# Antibody substitutions against a Virgibacillus N-acetyltransferase domain-containing protein

Target: MYKIREALKSDYQVIKQLDGSEKNMHLNVNDSILEENIYKKSLCNSNSRWFLVEKSLEVKAFLFFLVDREKKVVEIKKFTINDSDKKKGLNEHLYRKVEQFAILQGMKSMRAEISADHLDVIDFFERKGWNYKNNRYEKYLK

Starting antibody Fv, its residues always marked heavy or light and numbered sequentially along each chain: VH: QVQLQQSRAELARPGASVKMSCKASGYTLNSPFFQWVKQRPGQALEWIGYINIERDFTKNNQKFKDKATLTADKSSSTAYMQLSSLTSDDSAVYYCARLRGTAHYWGQGTTLTVSS VL: DIVLTQSPAILSVTPGDSVSLSCRASQSVSDRFHWYQQRSHESPRLLITYADELQSGIPSRFSGNGSGTDFTLNINSVETEDFGMYFCQQRDNSGSTFGGGTKLEIK

In silico complex, binder last:
Amino acid sequence: MYKIREALKSDYQVIKQLDGSEKNMHLNVNDSILEENIYKKSLCNSNSRWFLVEKSLEVKAFLFFLVDREKKVVEIKKFTINDSDKKKGLNEHLYRKVEQFAILQGMKSMRAEISADHLDVIDFFERKGWNYKNNRYEKYLK
Amino acid sequence: QVQLQQSRAELARPGASVKMSCKASGYTLNSPFFQWVKQRPGQALEWIGYINIERDFTKNNQKFKDKATLTADKSSSTAYMQLSSLTSDDSAVYYCARLRGTAHYWGQGTTLTVSS
Amino acid sequence: DIVLTQSPAILSVTPGDSVSLSCRASQSVSDRFHWYQQRSHESPRLLITYADELQSGIPSRFSGNGSGTDFTLNINSVETEDFGMYFCQQRDNSGSTFGGGTKLEIK
Repeated sequence: MYKIREALKSDYQVIKQLDGSEKNMHLNVNDSILEENIYKKSLCNSNSRWFLVEKSLEVKAFLFFLVDREKKVVEIKKFTINDSDKKKGLNEHLYRKVEQFAILQGMKSMRAEISADHLDVIDFFERKGWNYKNNRYEKYLK
Repeated sequence: QVQLQQSRAELARPGASVKMSCKASGYTLNSPFFQWVKQRPGQALEWIGYINIERDFTKNNQKFKDKATLTADKSSSTAYMQLSSLTSDDSAVYYCARLRGTAHYWGQGTTLTVSS
Repeated sequence: DIVLTQSPAILSVTPGDSVSLSCRASQSVSDRFHWYQQRSHESPRLLITYADELQSGIPSRFSGNGSGTDFTLNINSVETEDFGMYFCQQRDNSGSTFGGGTKLEIK
């Protein structure tokens, strides 16, 4: 049984560990080391969201995204899941929850920058109907 | 439907170079990746490499690093492969395929014959 | 380099038989594992993606299973149109490899 929830300040260490592991599926290895103060400050902004998936009381993946309410766009900034959990569908469940959130918030599209050599991530997003356009991946909602 | 049209069969001499093309057309899959695959008569498929035509990024099988050069023209949605220093071992059918998540579209193949 | 070993190399069967084709990886791969059919003088055709996802337009007599290093393509009640070559493929961020193929032929 899995549970999806939003991150708390106490989740910093597990998020940092997931974000720093080379074995995990990563959206982009663009290198800001996740600083604790930056993470905790981001939790104070309602347009800066961290969704987590837990299984057996362990955080298995996270998805960090920004909401631009003027352009009505969600930008996924980080999406990290342990490689061993990909087949259990946890990445699917987490992604679906964030997409549903974007739809309920009236967003028109979602965007992500994905490293050109991260084929596993590219395959995942393309399976979800995302397309490469304007030097990034996008999906129009509704 | 997405269609991949590959260039016509090539006949070349040993030591020469050839350049093949693979043009994508039809109903669009907005994915920048093409792959190239070699198949000698009666033999298995061999992966040559991928090219991301939006970023001119390539990833080659080490076996083909000095043999095959992958390039692209983004404006025409065309991928190219140049084979150099040809030998009889290069005689094969070469396929391009377009990758988009679970969708794989294959061209008809280009036959290369290298003979003296 | 990940090596994919297919067995058997040749499988001779009568139409109506059910068969299983094996592909074994030299090290664990994720679910990015695919099966192709190639009839004589044709381009490869994708049958199964992600180990067990049947492609649109492929008959339901085809199915796939497996994970890690051991993968299987199943064909229930082989039909005459099914004879030909079958290849497995793995794909990861470092590249891709194909298996050596299994020829399915009429007995």

All structures and binding effects here are computed estimates that await experimental confirmation.

## Round 1: heavy N30→G/P32→S/F57→H, light N93→Y

Q: In the template, the best design so far, heavy N30 contacts the target's N131 and Y132, heavy P32 grazes E126, heavy F57 covers A116 and D117, and light N93 hydrogen-bonds to L119 and D120. Is the variant predicted to bind more strongly?

A: No, it appears comparable, so the template stays. Light Y93 trades those hydrogen bonds for contact with D117, while heavy H57 preserves its position's packing. A new bond from heavy R55 to Y132 may offset the losses.

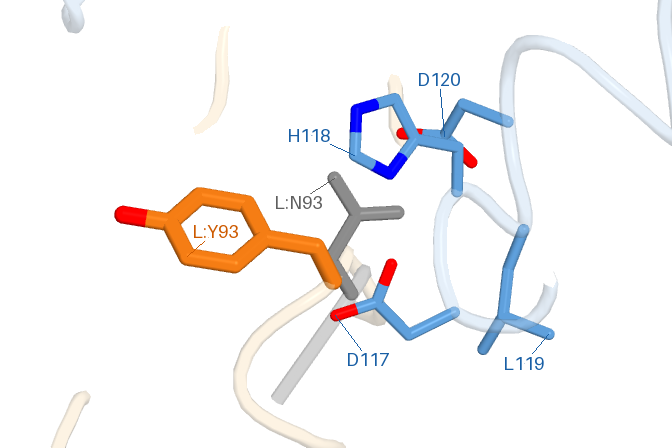
Light N93→Y near D117–D120, with the old side chain gray, the new one orange and target residues blue. These views use one predicted model apiece and draw its polar contacts as dashes; the description keeps to bonds found in a majority of the models.

## Round 2: heavy P32→I/R100→Y, light S30→E/R32→E

Q: Heavy R100 in CDR-H3 hydrogen-bonds to E126, W130 and N131, and light R32 in CDR-L1 pairs with D123. Heavy P32 and light S30 make only glancing contact. Is binding gained or reduced?

A: Sharply reduced, by prediction, with no reliable pose. Replacing two arginines and adding two glutamates plausibly suits this acidic helix poorly.

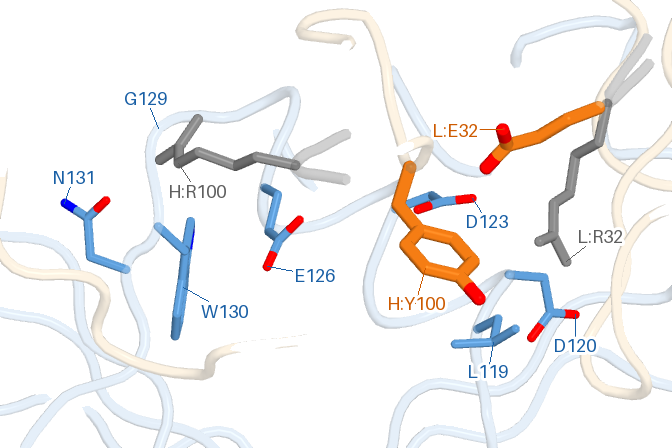
Heavy R100→Y and light R32→E, overlaid on the template's pose near D120, D123 and E126.

## Round 3: heavy S31→G/R55→Y, light D31→Y/N93→R

Q: Heavy S31 hydrogen-bonds to E126, heavy R55 touches A116, light D31 touches K87, and light N93 bonds to L119 and D120. Suppose all four change: what happens to binding?

A: It would probably weaken. The complex is too uncertain to reveal why.

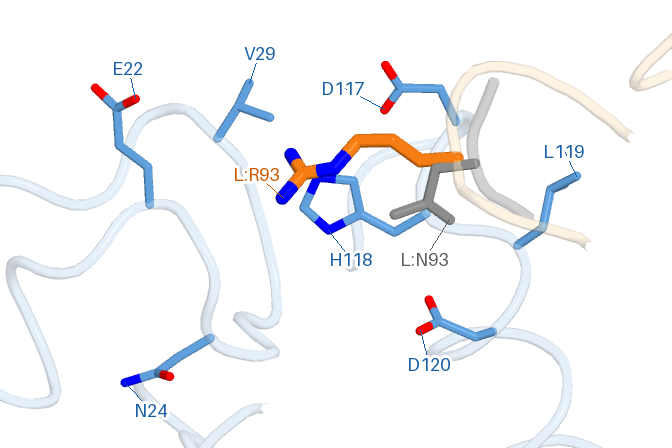
Light N93→R near D117–D120.

## Round 4: heavy N30→I/S31→V, light N93→Q

Q: Heavy N30 bonds to the Y132 backbone, heavy S31 to E126, and light N93 to L119 and D120. Do these substitutions disrupt association?

A: Yes, predicted association is badly disrupted, and no dependable pose emerges. Two branched, nonpolar side chains may fit this polar stretch of CDR-H1 poorly.

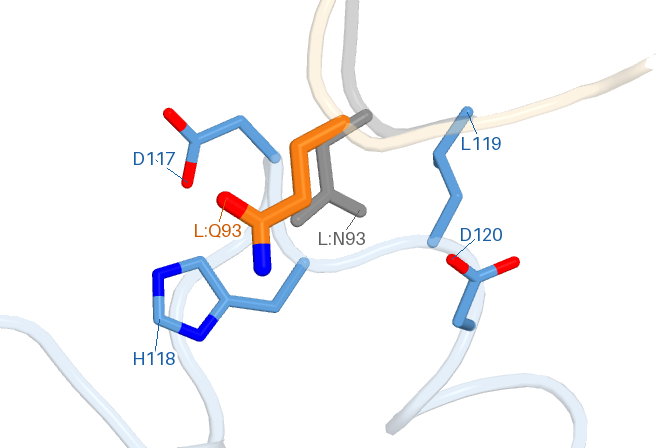
Light N93→Q near H118, L119 and D120.

## Round 5: heavy S31→G/E54→N/R55→Y

Q: Heavy S31 bonds to E126, while in CDR-H2 heavy E54 rests on Y132 and heavy R55 on A116. Is the variant predicted to bind more strongly?

A: Yes, much more strongly, and it becomes the template. Heavy Y55 packs against A116, Y132 and Y137 and hydrogen-bonds to the I114 backbone. Heavy N54 bonds to Y137, while heavy G31 only brushes E126. The pose shifts, bringing heavy N52 to A116 and heavy K59 to D117.

Neutral residues probably suit this aromatic patch better than charged ones. Round 3 also contains heavy S31→G/R55→Y, so that pair's value seems to depend on the accompanying substitutions.

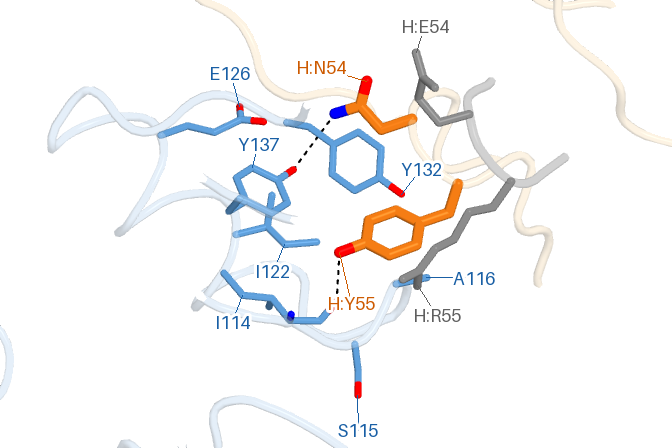
Heavy E54→N/R55→Y near I114, A116, Y132 and Y137.

## Round 6: heavy F33→W/N52→L/R100→K, light N93→Q

Q: Heavy F33 covers L119 and I122, heavy N52 bonds to the A116 backbone, heavy R100 skims D123 and R127, and light N93 touches D117 and H118. Is binding gained or reduced?

A: Greatly reduced, in the model. Heavy W33 loses I122, and heavy L52 cannot make the asparagine's hydrogen bond. The pose moves, breaking the CDR-H2 links to Y137 and D117, which new contacts with N131 and M25 apparently cannot replace.

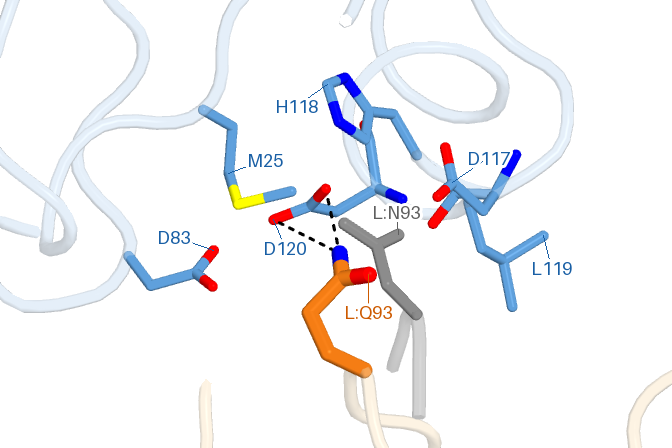
Light N93→Q near M25, D117 and H118, with the template overlaid on the new pose.

## Round 7: heavy L99→R/G101→F, light D31→Y

Q: In CDR-H3, heavy L99 has no lasting contact and the heavy G101 backbone bonds to D123. Light D31 touches K87. What would these substitutions do to binding?

A: Probably very little, so the template stays. Heavy R99 forms salt bridges with D120 and D123, heavy F101 lies against D123, E126 and R127, and light Y31 still touches K87. The added contacts leave the flat result unexplained.

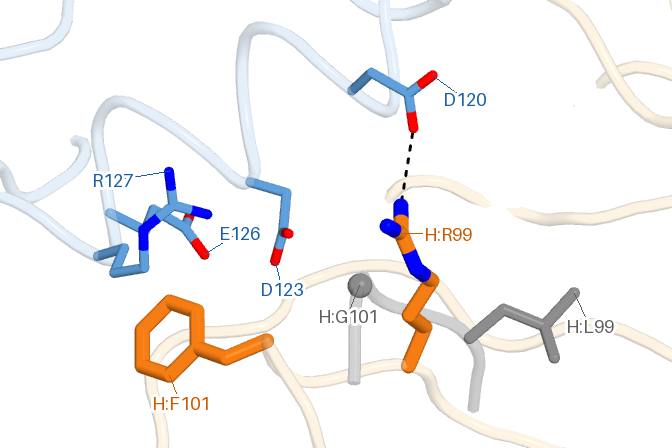
Heavy L99→R/G101→F near D120, D123, E126 and R127.

## Round 8: heavy Y55→M/K59→Y/G101→H, light R91→W

Q: Heavy Y55 fills the patch around Y137, heavy K59 pairs with D117, heavy G101 bonds to D123, and light R91 rests on L119. Do these substitutions disrupt association?

A: Yes, severely, according to the prediction. Heavy M55 keeps A116 and Y132 but loses I114 and Y137, and the D117 salt bridge disappears. Heavy H101 and light W91 keep their partners, so the CDR-H2 losses are the likelier cause.

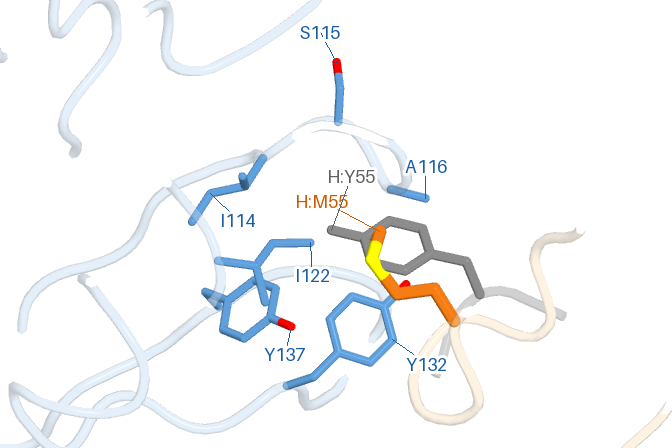
Heavy Y55→M near I114, A116, Y132 and Y137.

## Round 9: heavy Y55→Q/F57→P/R100→Q, light D31→Y

Q: Heavy Y55 and heavy F57 flank A116, heavy R100 skims D123 and R127, and light D31 touches K87. Is the variant predicted to bind more strongly?

A: No, it appears far weaker and has no settled pose. Two aromatic rings leave the interface, and proline may distort CDR-H2.

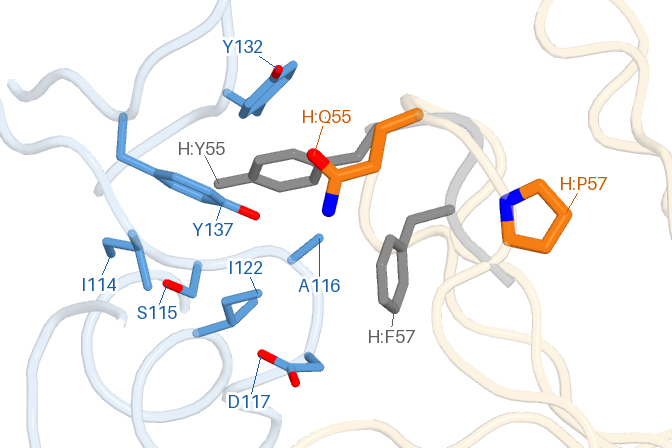
Heavy Y55→Q/F57→P, overlaid on the template's pose near A116, D117 and Y137.

## Round 10: heavy N54→D/Y55→A, light D31→S/Y50→F

Q: Heavy N54 and heavy Y55 engage Y132 and Y137, light D31 touches K87, and light Y50 in CDR-L2 hydrogen-bonds to D120 and K87. Is binding gained or reduced?

A: Predicted binding drops steeply, with no trustworthy pose. Alanine probably leaves the aromatic patch uncovered, and phenylalanine lacks a hydroxyl for D120.

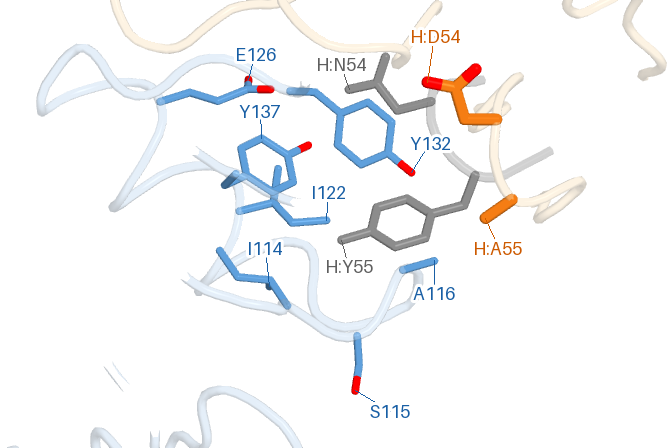
Heavy N54→D/Y55→A near I114, Y132 and Y137.

## Round 11: heavy P32→Y/N54→V, light Y50→Q

Q: Heavy P32 sits on I122, heavy N54 bonds to Y137, and light Y50 engages K87 and D120. Suppose these three change: how does binding respond?

A: It would probably weaken greatly. The pose is uncertain, but valine cannot supply the bond to Y137, and tyrosine may crowd I122.

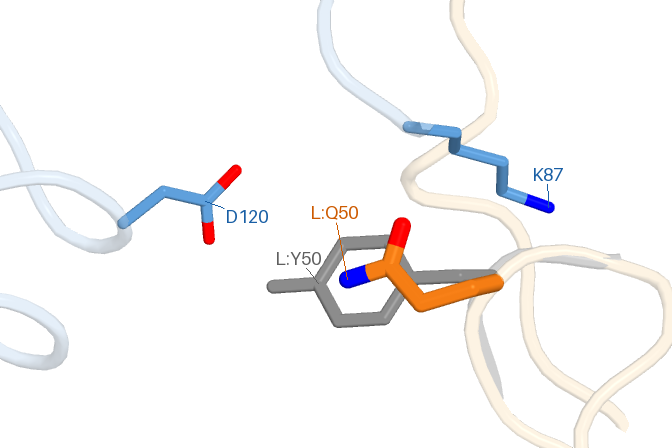
Light Y50→Q, overlaid on the template's pose near K87 and D120.

## Round 12: heavy F33→W/Y55→F, light D52→R/R91→K

Q: Heavy F33 and light R91 meet L119, heavy Y55 bonds to I114, and light D52 pairs with K87. Do these substitutions disrupt association?

A: Yes, the model indicates major disruption and no clear pose. Phenylalanine lacks the hydroxyl for I114, and light R52 could repel K87, though neither effect is isolated.

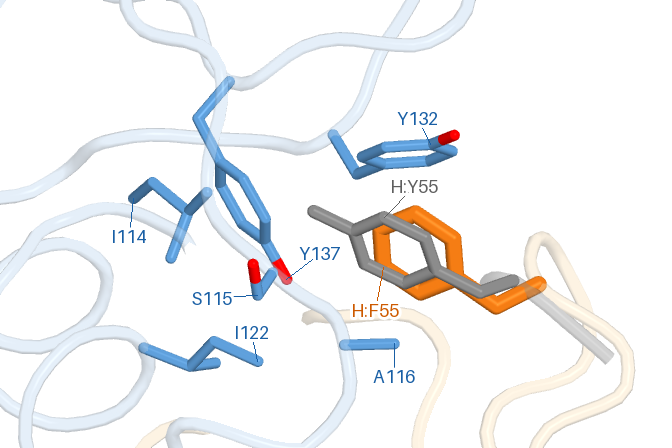
Heavy Y55→F near I114, Y132 and Y137.

## Round 13: heavy N52→R/N54→G/G101→T, light R32→K

Q: Heavy N52, heavy N54 and heavy G101 hydrogen-bond to A116, Y137 and D123 respectively. Light R32 pairs with D120 but lies near the like-charged K86. Is stronger binding predicted?

A: No, it appears much weaker, without a credible pose. Removing both asparagines probably undoes much of the CDR-H2 hydrogen bonding.

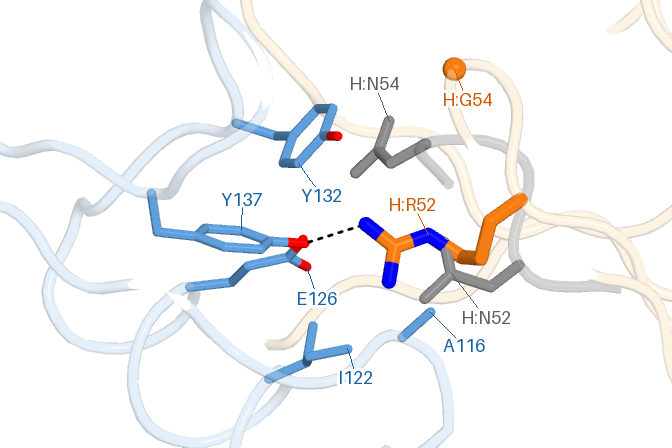
Heavy N52→R/N54→G near A116, Y132 and Y137.

## Round 14: heavy G101→F/T102→G/H104→Y, light D31→Y

Q: Heavy G101 bonds to D123, heavy T102 and heavy H104 have no stable contact, and light D31 touches K87. Is binding gained or reduced?

A: Gained, by prediction, making this the template. Heavy F101 packs against E126 and R127, heavy G102 adds a backbone bond to D123, and light Y31 spans K86 and K87. Heavy Y104 stays unengaged.

Round 7 shares two of these substitutions without improving. Glycine may help here by letting CDR-H3 settle against the helix.

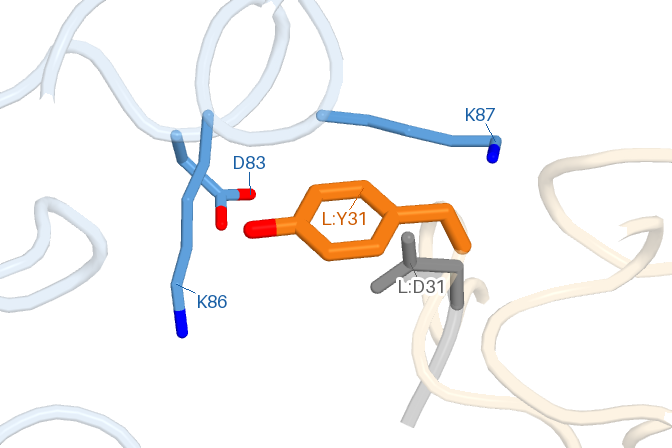
Light D31→Y near D83, K86 and K87.

## Round 15: heavy L99→R/R100→Q, light R91→L/D92→S

Q: Heavy L99 now touches L119, and heavy R100 grazes D123. In CDR-L3, light R91 pairs with D120 and light D92 has no regular partner. What would these substitutions do to binding?

A: It would likely improve, and the variant becomes the template. Heavy R99 bridges D120 and D123, while light L91 packs on L119. Light R32 pairs with D120 and light S30 bonds to D83, although heavy F101 loses its D123 bond. Heavy Q100 and light S92 make no lasting contact.

Heavy R99 brings no net gain in round 7, so it may work best once the neighbouring arginines are removed.

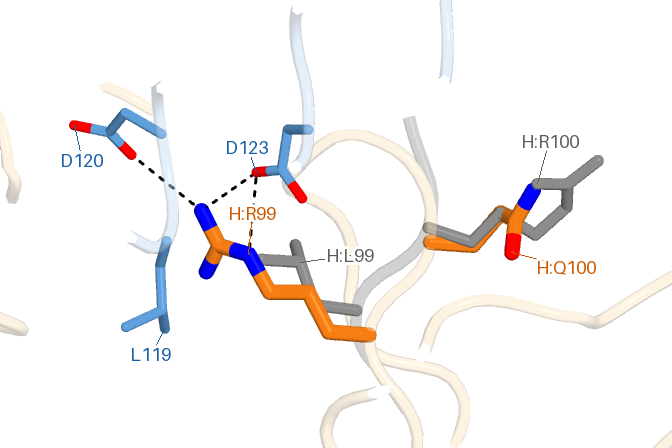
Heavy L99→R/R100→Q near L119, D120 and D123.

## Round 16: heavy Y55→L, light D52→S/L91→E/N93→Y

Q: Heavy Y55 occupies the aromatic patch, light D52 pairs with K87, light L91 covers L119, and light N93 brushes D117–L119. Do these substitutions disrupt association?

A: Yes, the predicted loss is large. Heavy L55 misses I114 and Y137, light S52 releases K87, and light E91 hardly reaches L119. Heavy R99 also loses its D120 salt bridge. Light Y93 gains H118, apparently too little compensation.

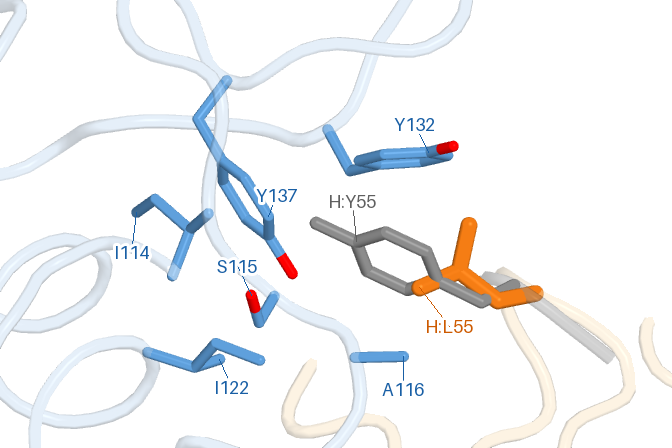
Heavy Y55→L near I114, A116, Y132 and Y137.

## Round 17: heavy Y104→F, light S30→R/R32→V/D52→A

Q: Heavy Y104 grazes L119, light S30 bonds to D83, light R32 pairs with D120, and light D52 pairs with K87. Is the variant predicted to bind more strongly?

A: No, it appears weaker. Light R30 touches K23 instead of D83, and both salt bridges vanish. These losses probably outweigh any relief from removing the positive charge beside K86.

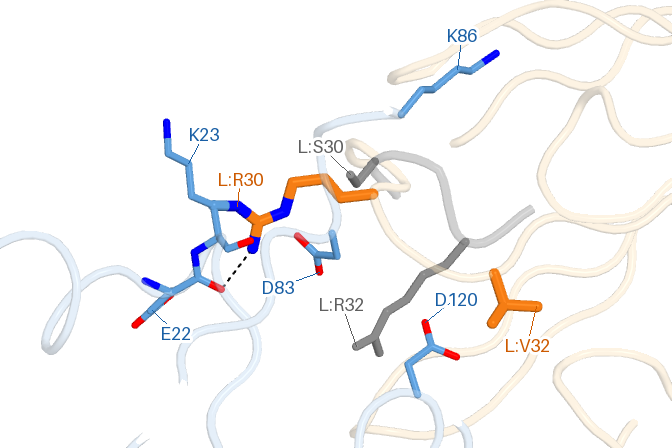
Light S30→R/R32→V near K23, D83, K86 and D120.

## What the target favors

The best design combines rounds 5, 14 and 15, and its predicted binding far exceeds the starting antibody's: VH: QVQLQQSRAELARPGASVKMSCKASGYTLNGPFFQWVKQRPGQALEWIGYININYDFTKNNQKFKDKATLTADKSSSTAYMQLSSLTSDDSAVYYCARRQFGAYYWGQGTTLTVSS VL: DIVLTQSPAILSVTPGDSVSLSCRASQSVSYRFHWYQQRSHESPRLLITYADELQSGIPSRFSGNGSGTDFTLNINSVETEDFGMYFCQQLSNSGSTFGGGTKLEIK

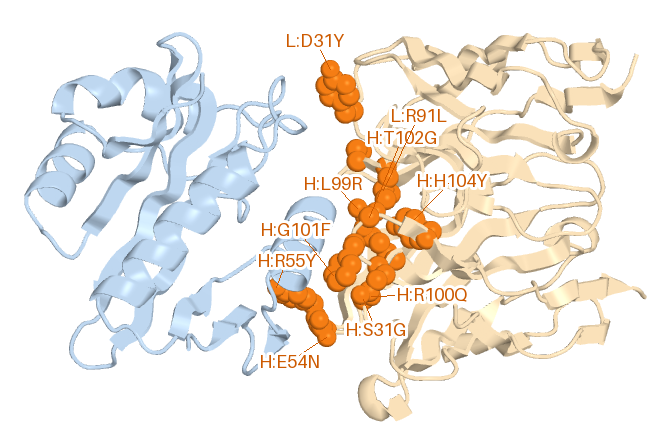
The final complex, with the target pale blue, the binder pale orange and side chains that differ from the start as orange spheres.

The predictions favor tyrosine at heavy 55, offering a ring to A116, Y132 and Y137 and a hydroxyl to I114. Every variant replacing it fares far worse, though always alongside other substitutions. Around it, they favor asparagines at heavy 52 and 54, an aromatic at heavy 57, and lysine at heavy 59 for D117.

On the helix, L119 and I122 suit nonpolar packing from heavy P32, heavy F33 and light L91. D120 and D123 suit positive partners, heavy R99 and light R32, with hydrogen bonds from light Y50 and the heavy G102 backbone. Heavy F101 covers E126 and R127, while K87 takes light Y31 and the acidic light D52 and light E53.

The modelled results argue against tryptophan at heavy 33, acidic residues facing L119–D123, and stripping away the salt bridges or CDR-H2 hydrogen bonds.